# A helical minibinder against a lancelet TNF-family ligand

A binder on a β-sheet has to cover exposed hydrophobic side chains while accommodating the polar groups around them. This site presented tryptophan, tyrosine, phenylalanine and methionine on its strands, with charged residues in the adjoining loops. The target was tumor necrosis factor ligand superfamily member 13B-like isoform X1 from Branchiostoma lanceolatum, possibly a single domain of it. All structures and binding effects here were inferred by computation, not measured.

Target sequence: MDSKSSSTWVHIAAKSDSGDHTVTIERGHGVLADHWKKIRSNKFSLDHGKLEVKEEGDYYIYSQVQYMENEKNAYTTNHTVMVAGKHGGPDHFLTCVHEMYGFPPYKTCFTAGMRKLHKKDVVYLHVPCDGCAISLDHDTTFFGLMKLT

Starting binder: DDDDDDDDDAARRARLMRKAQKKVMKEIQEFDDPKIKLSLVINLLRIYREEAKFAKANGGSASDDDDFDDSMSDEELEREAKRILEAMRR

This is the structural model for those sequences.
């Protein structure tokens, strides 16, 4: 199908410009602004890790983050799907929490839900940890939106 | 009407999600990387499984026009995802 009839769906995958397969999150950089690539759709725009919605509707929103073990310490990590609109700063829409125990050397956290979005709403992931290592492989760390209506 | 709209809303939600997922599964075929395709389909099926279970628990029904088995194990979901992707390549 043509671009006009394509994509009621957008998929955003992690990427690395340096060729590194992981990134370690530092305080204040949990949006991973420079580590995302839009895979599909011209009905959404991606700017510094934040995805702007162009069509109002009900959306299914999904996300996955793969954490890589850097240390053999147990700790809890999470990511949050954030939704920010014209009239308010960001809601914590979905949170995915995971405990890291050192084995296996990675853990994957997937969450999804449905939400009404308005034109110019922005959706993004936030990983609020300091020192967590995140996989930048496109098939392990990603998020996306499927328009339902 | 005196019907409980919450139960009907849960069932309607699951139907809308399944319909949208079927459209997305067709678009997933355009990805080059088979691992990303498989991972996406598995996760979409997992999510629909939970939504269908939720809809049934709240007195709804997912749909009789959808042959999805909401009692599939994770291993069965992976097999179903592979079947879907292979069927769409033909």

The 90-residue binder met the target through helix 1, helix 2 and the loop between them. Each mutant was made from and compared with the parent, the best design up to that point. All substitutions were in the binder.

## Helix 1, the loop and the start of helix 2

Ile36→Leu was predicted to be beneficial. Early in helix 2, isoleucine had lain against target His11 and Asp139, whereas leucine touched Asp139 and Phe142. Binder Leu40 also exchanged target Trp9 for Phe110. The two side chains are isomers, so the gain probably came from shape or from leucine's greater preference for helices. Leu36 was carried forward.

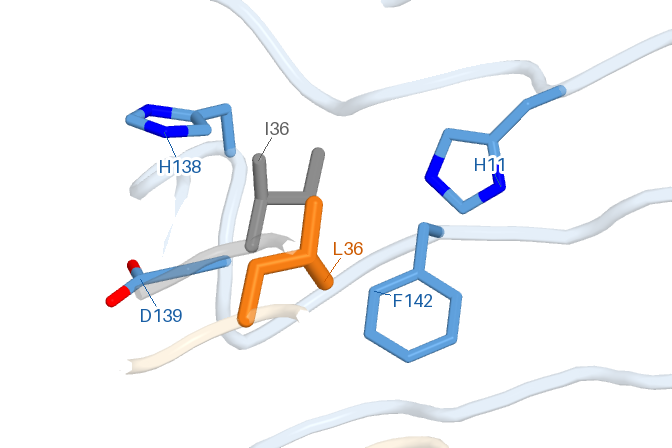
Ile36→Leu near target His11, Asp139 and Phe142, with the old side chain gray, the new one orange and target residues blue. Each close-up shows one of several predicted models, with close polar atoms joined by dashes; a bond that most other predictions lack is treated as absent in the text.

Ile28→Gly was expected to reduce affinity greatly. This helix 1 isoleucine had rested on target Trp9, and without it the binder could not be placed reliably. Glycine removes the side chain and loosens a helix, and either could have contributed.

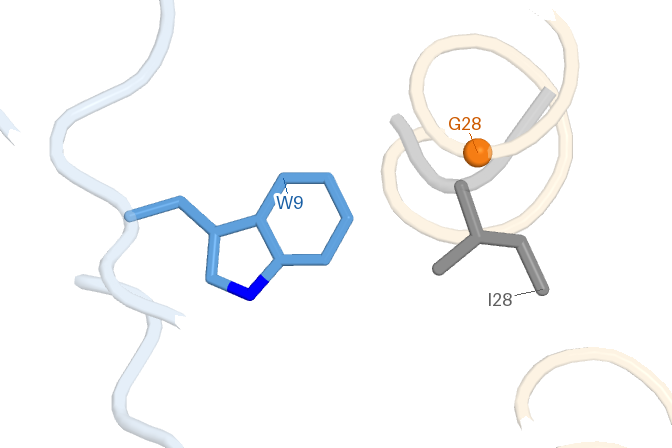
Ile28→Gly beside target Trp9.

Ala20→Lys with Glu27→Pro, both in helix 1, gave a large predicted loss. Ala20 had touched target Tyr60 and Leu148, while Glu27 had engaged target Ser7, Trp9, Arg40 and Met146. No dependable binding mode emerged. Proline may have broken the helix, but neither substitution was tested alone.

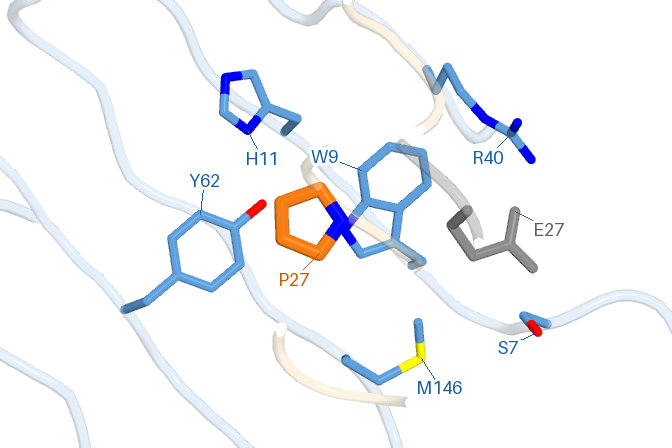
Glu27→Pro laid onto the parent's pose, near target Ser7, Trp9, Arg40 and Met146.

For Glu30→Lys, the predicted effect was strongly negative. The glutamate, at the end of helix 1, had formed a salt bridge with target Arg40, and the mutant's placement was uncertain. Reversing the charge presumably turned attraction into repulsion.

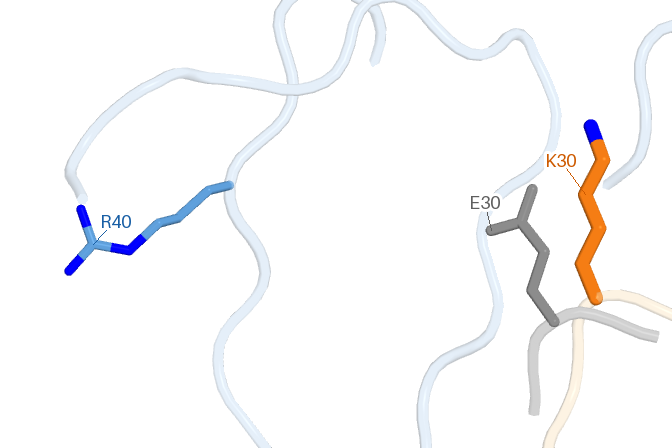
Glu30→Lys beside target Arg40.

Ile28→Ala was predicted to be highly deleterious. Alanine only grazed target Trp9, and binder Leu40 lost target Phe110, although binder Phe31 gained Arg40. Since alanine suits helices, the losses with both alanine and glycine suggested a need for side-chain bulk here.

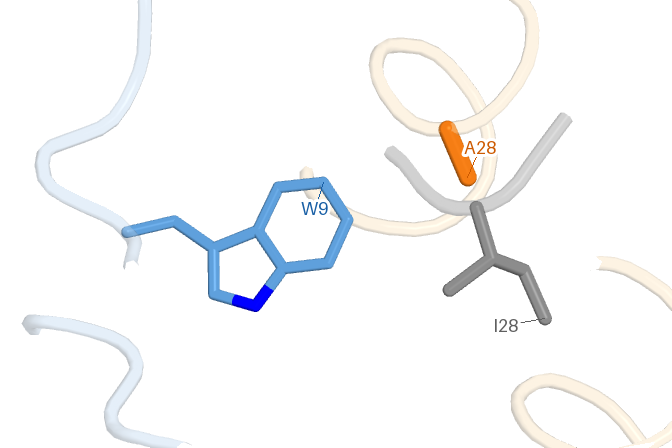
Ile28→Ala with target Trp9.

Phe31→Ile also brought a large predicted loss. The loop phenylalanine had contacted target Trp9, His11 and Ile39, but isoleucine made no lasting contact and the binder shifted. A flat ring probably fitted this aromatic patch in a way that a shorter, branched side chain could not.

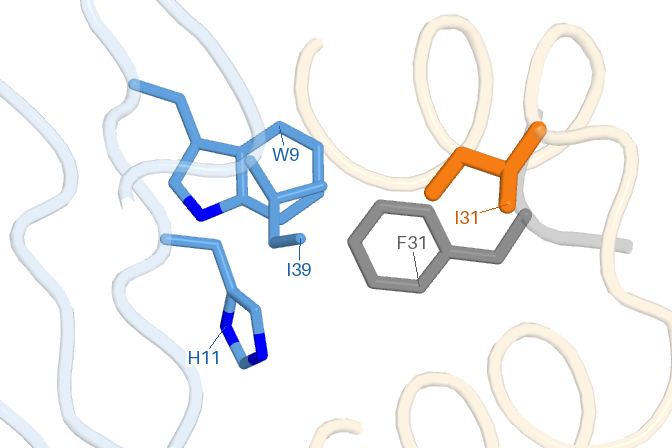
Phe31→Ile near target Trp9, His11 and Ile39.

Ala20→Ile with Glu30→Arg was expected to reduce affinity sharply. Ala20 had sat against target Tyr60 and Leu148, and Glu30 had paired with target Arg40, but the mutant had no trustworthy pose. Charge reversal could have sufficed, as with lysine, so the effect of Ile20 remained unknown.

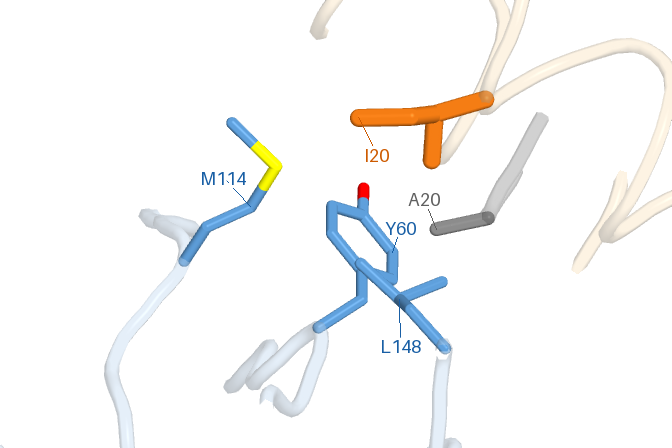
Ala20→Ile near target Tyr60, Met114 and Leu148.

Glu30→Ser with Lys35→Tyr was predicted to be deleterious. Serine replaced the salt bridge to target Arg40 with a hydrogen bond. On helix 2, tyrosine lay against target Asp139, which lysine had only brushed. Each substitution removed a charge complementary to the target, and their effects could not be separated.

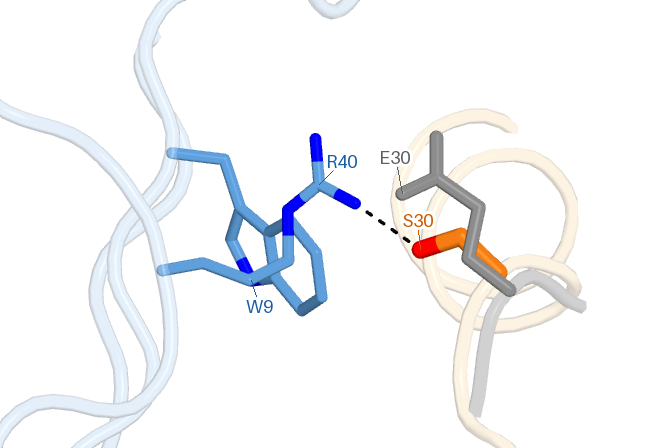
Glu30→Ser beside target Trp9 and Arg40.

## The patch around target Ala112 and Met114

The predicted effect of Leu16→Gly was negative. Leucine had reached target Met114 from helix 1, whereas glycine held no stable contact. The binder moved, and its Lys23 and Glu27 left target Met146. Lost packing and a more flexible helix were both plausible causes.

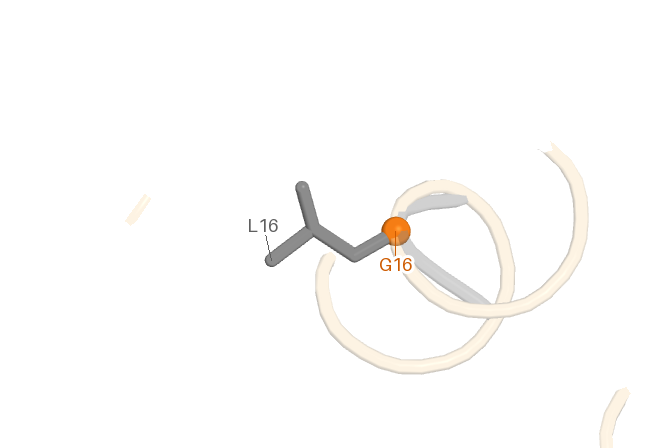
Leu16→Gly with the parent laid onto the new pose, and no target residue near enough to draw.

Ile47→Thr was predicted to be neutral. This helix 2 position kept target Ala112 and traded Phe110 for Tyr60. Contacts gained and lost elsewhere may have offset one another, and the parent retained isoleucine.

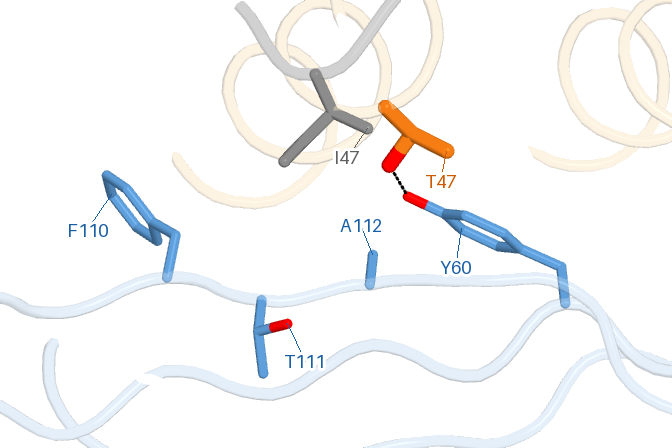
Ile47→Thr near target Tyr60, Phe110 and Ala112.

## The surface around target Trp9

Glu27→Val was expected to enhance affinity. Valine gave up a hydrogen bond to target Ser7 and a salt bridge to Arg40, but stayed against Trp9 and Met146. The binder shifted, and its Glu30 took up hydrogen bonding to Ser7. A compact nonpolar group probably suited the tryptophan and methionine better, while Glu30 still satisfied the arginine. This mutant became the parent.

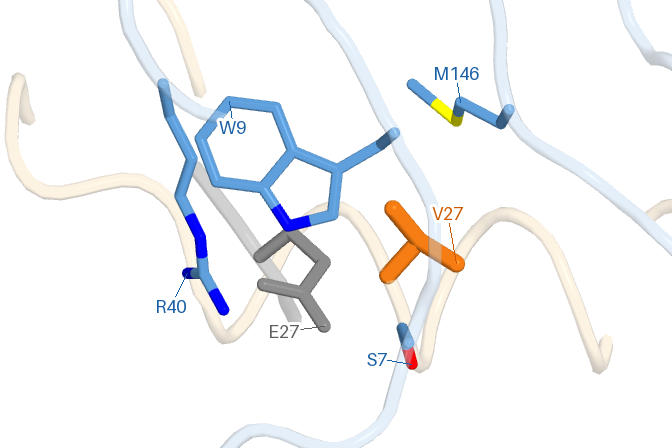
Glu27→Val among target Ser7, Trp9, Arg40 and Met146.

Leu36→Phe produced a large predicted loss. In the new parent, leucine touched target His11 and Phe142, whereas the ring met Trp9, His11 and Tyr62. The binder was displaced and its Glu30 lost target Ser7, suggesting that phenylalanine was too bulky here.

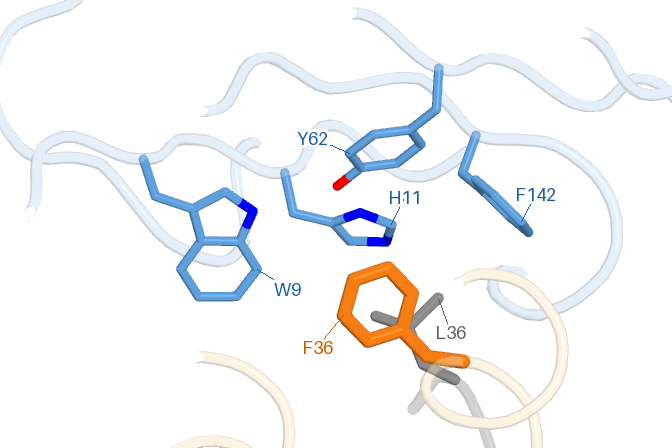
Leu36→Phe among target Trp9, His11, Tyr62 and Phe142.

Glu30→Trp was predicted to be deleterious. Glutamate had hydrogen-bonded to target Ser7 and Trp9 as well as pairing with Arg40. Tryptophan lay against target Lys4, Trp9 and Arg40 in an altered pose, but this packing apparently did not repay the lost polar bonds.

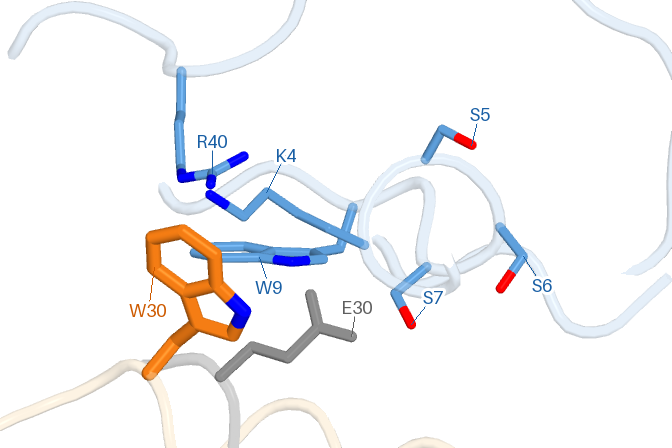
Glu30→Trp near target Lys4, Ser7, Trp9 and Arg40.

Glu30→Gln was expected to reduce affinity. Glutamine hydrogen-bonded to target Trp9 and Arg40 but lacked the salt bridge and the bonds to Ser7. Because it is nearly the size of glutamate, this was the clearest indication that the negative charge itself mattered.

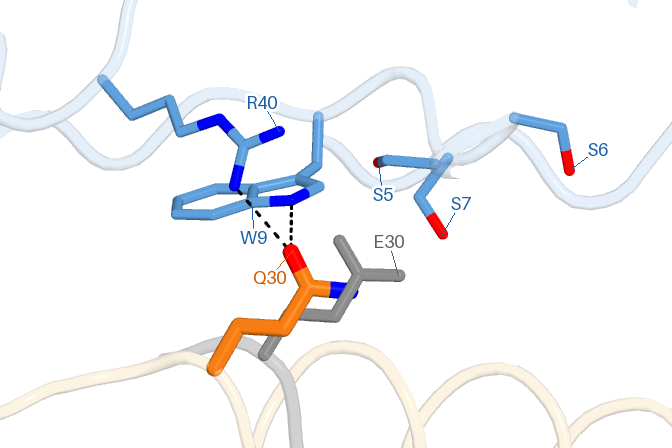
Glu30→Gln near target Ser7, Trp9 and Arg40.

## Both helices across the sheet

Lys23→Met with Leu44→Phe gave a predicted gain. On helix 1, lysine had touched target Leu148, whereas methionine reached Ser7, Trp9 and Met146. On helix 2, phenylalanine kept leucine's contact with target Tyr60. Binder Arg12 gained a salt bridge to target Asp58, while binder Glu30 lost Ser7. Better hydrophobic coverage was a likely reason, though neither substitution could be credited alone. Both entered the parent.

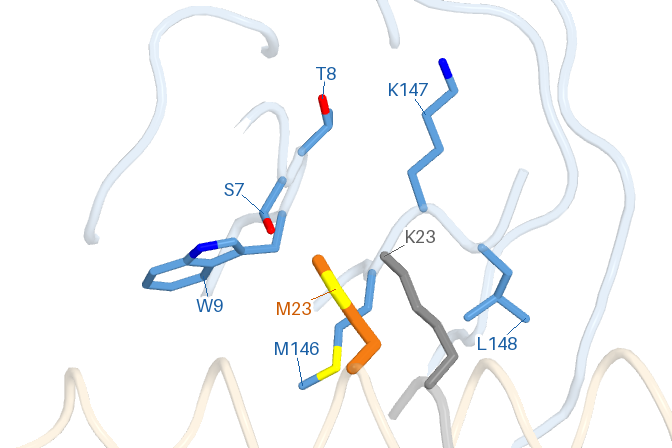
Lys23→Met near target Ser7, Trp9, Met146 and Leu148.

For Ile47→Val, the predicted effect was neutral. Isoleucine had rested on target Ala112, while valine only skimmed Tyr60, Phe110 and Ala112. As with threonine, a smaller side chain seemed tolerable, but the parent was unchanged.

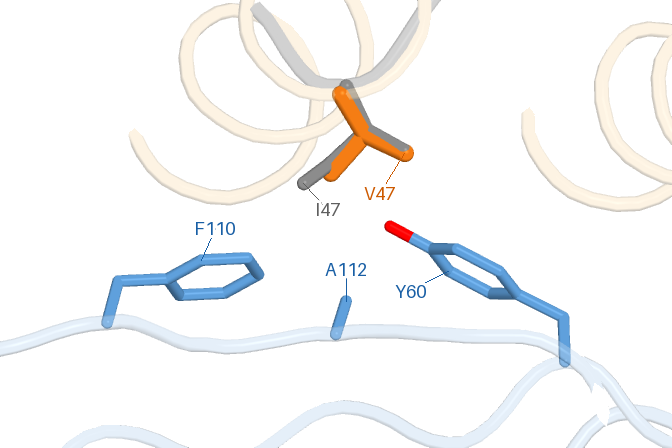
Ile47→Val near target Tyr60, Phe110 and Ala112.

Val24→Phe with Arg79→Ala was expected to leave affinity about the same. Position 24 in helix 1 kept target Met146 but lost Tyr60, and position 79 in helix 3 had no persistent target contact in either form. The added ring brought no evident advantage in this pairing, and neither substitution was kept.

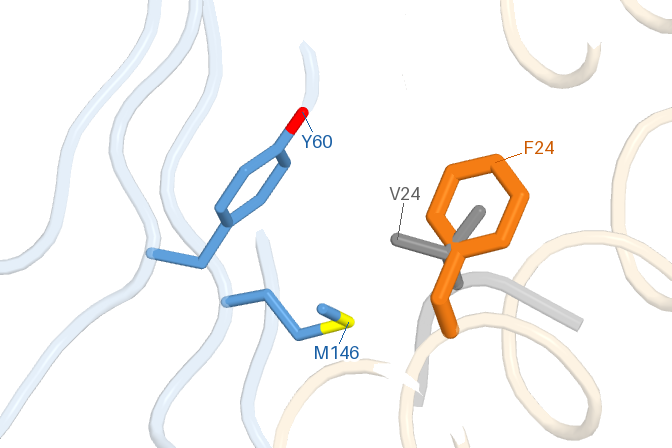
Val24→Phe beside target Tyr60 and Met146.

Leu36→Glu was predicted to be deleterious. Leucine had contacted target His11, Asp139 and Phe142, whereas glutamate lay against His138 and Asp139. Binder Ser39 also lost its hydrogen bond to target Gln64. The likely costs were lost nonpolar packing and two neighboring carboxylates.

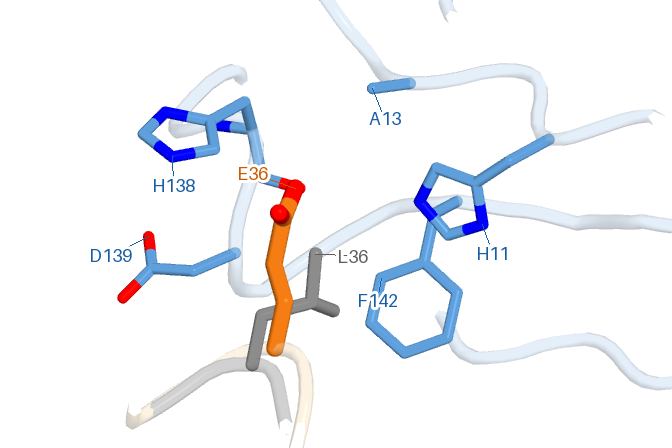
Leu36→Glu near target His11, His138, Asp139 and Phe142.

Asn43→Lys led to a predicted loss. This helix 2 position stayed against target Phe110 and added a hydrogen bond to Gln64, so local contacts did not explain the result. The cost may have arisen elsewhere, as binder Arg12 and Leu16 both lost target Asp58.

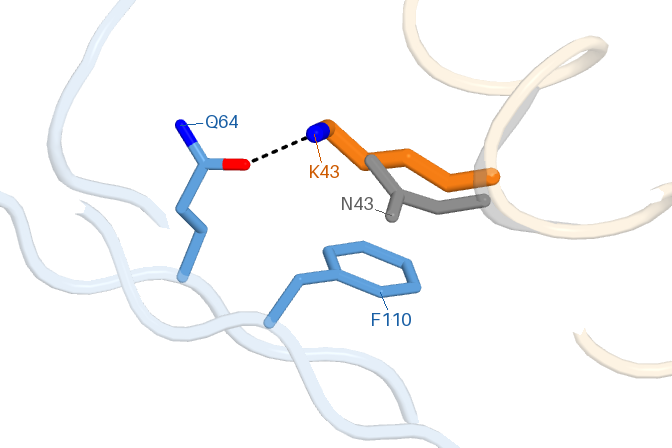
Asn43→Lys beside target Gln64 and Phe110.

## The whole interface

The best design combined Lys23→Met, Glu27→Val, Ile36→Leu and Leu44→Phe, for a large predicted gain over the start.

Final binder: DDDDDDDDDAARRARLMRKAQKMVMKVIQEFDDPKLKLSLVINFLRIYREEAKFAKANGGSASDDDDFDDSMSDEELEREAKRILEAMRR

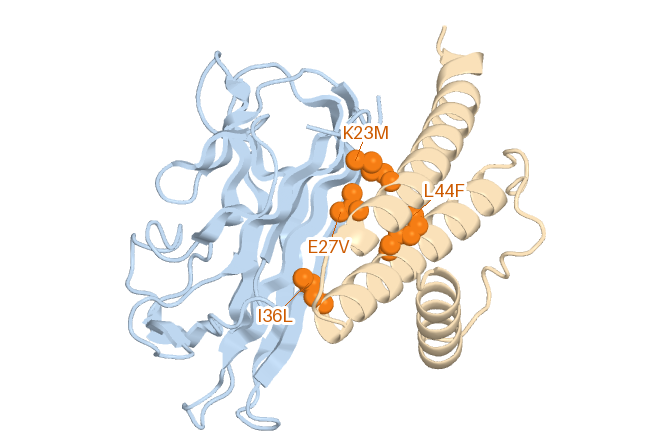
The final complex, with the target pale blue, the binder pale orange and side chains changed from the start as orange spheres.

The predictions favored nonpolar cover for target Trp9 and Met146, supplied by binder Val27 and Met23, with an aromatic Phe31 against target Trp9 and His11. Met23 was supported only together with Phe44, which lay on target Tyr60. At binder position 36, leucine was preferred to isoleucine, phenylalanine and glutamate. Binder Leu16 and Ile28 were also worth keeping, although Ile28 was not among the final target contacts and may have supported the binder's own fold.

At the polar edge, the predictions favored glutamate at binder position 30, opposite target Arg40, and asparagine over lysine at binder position 43. Position 47 tolerated smaller side chains. The changes to avoid were neutralizing or reversing the charge at 30, shrinking 28, removing the ring at 31, adding a ring or an acid at 36, and putting glycine, or probably proline, into helix 1.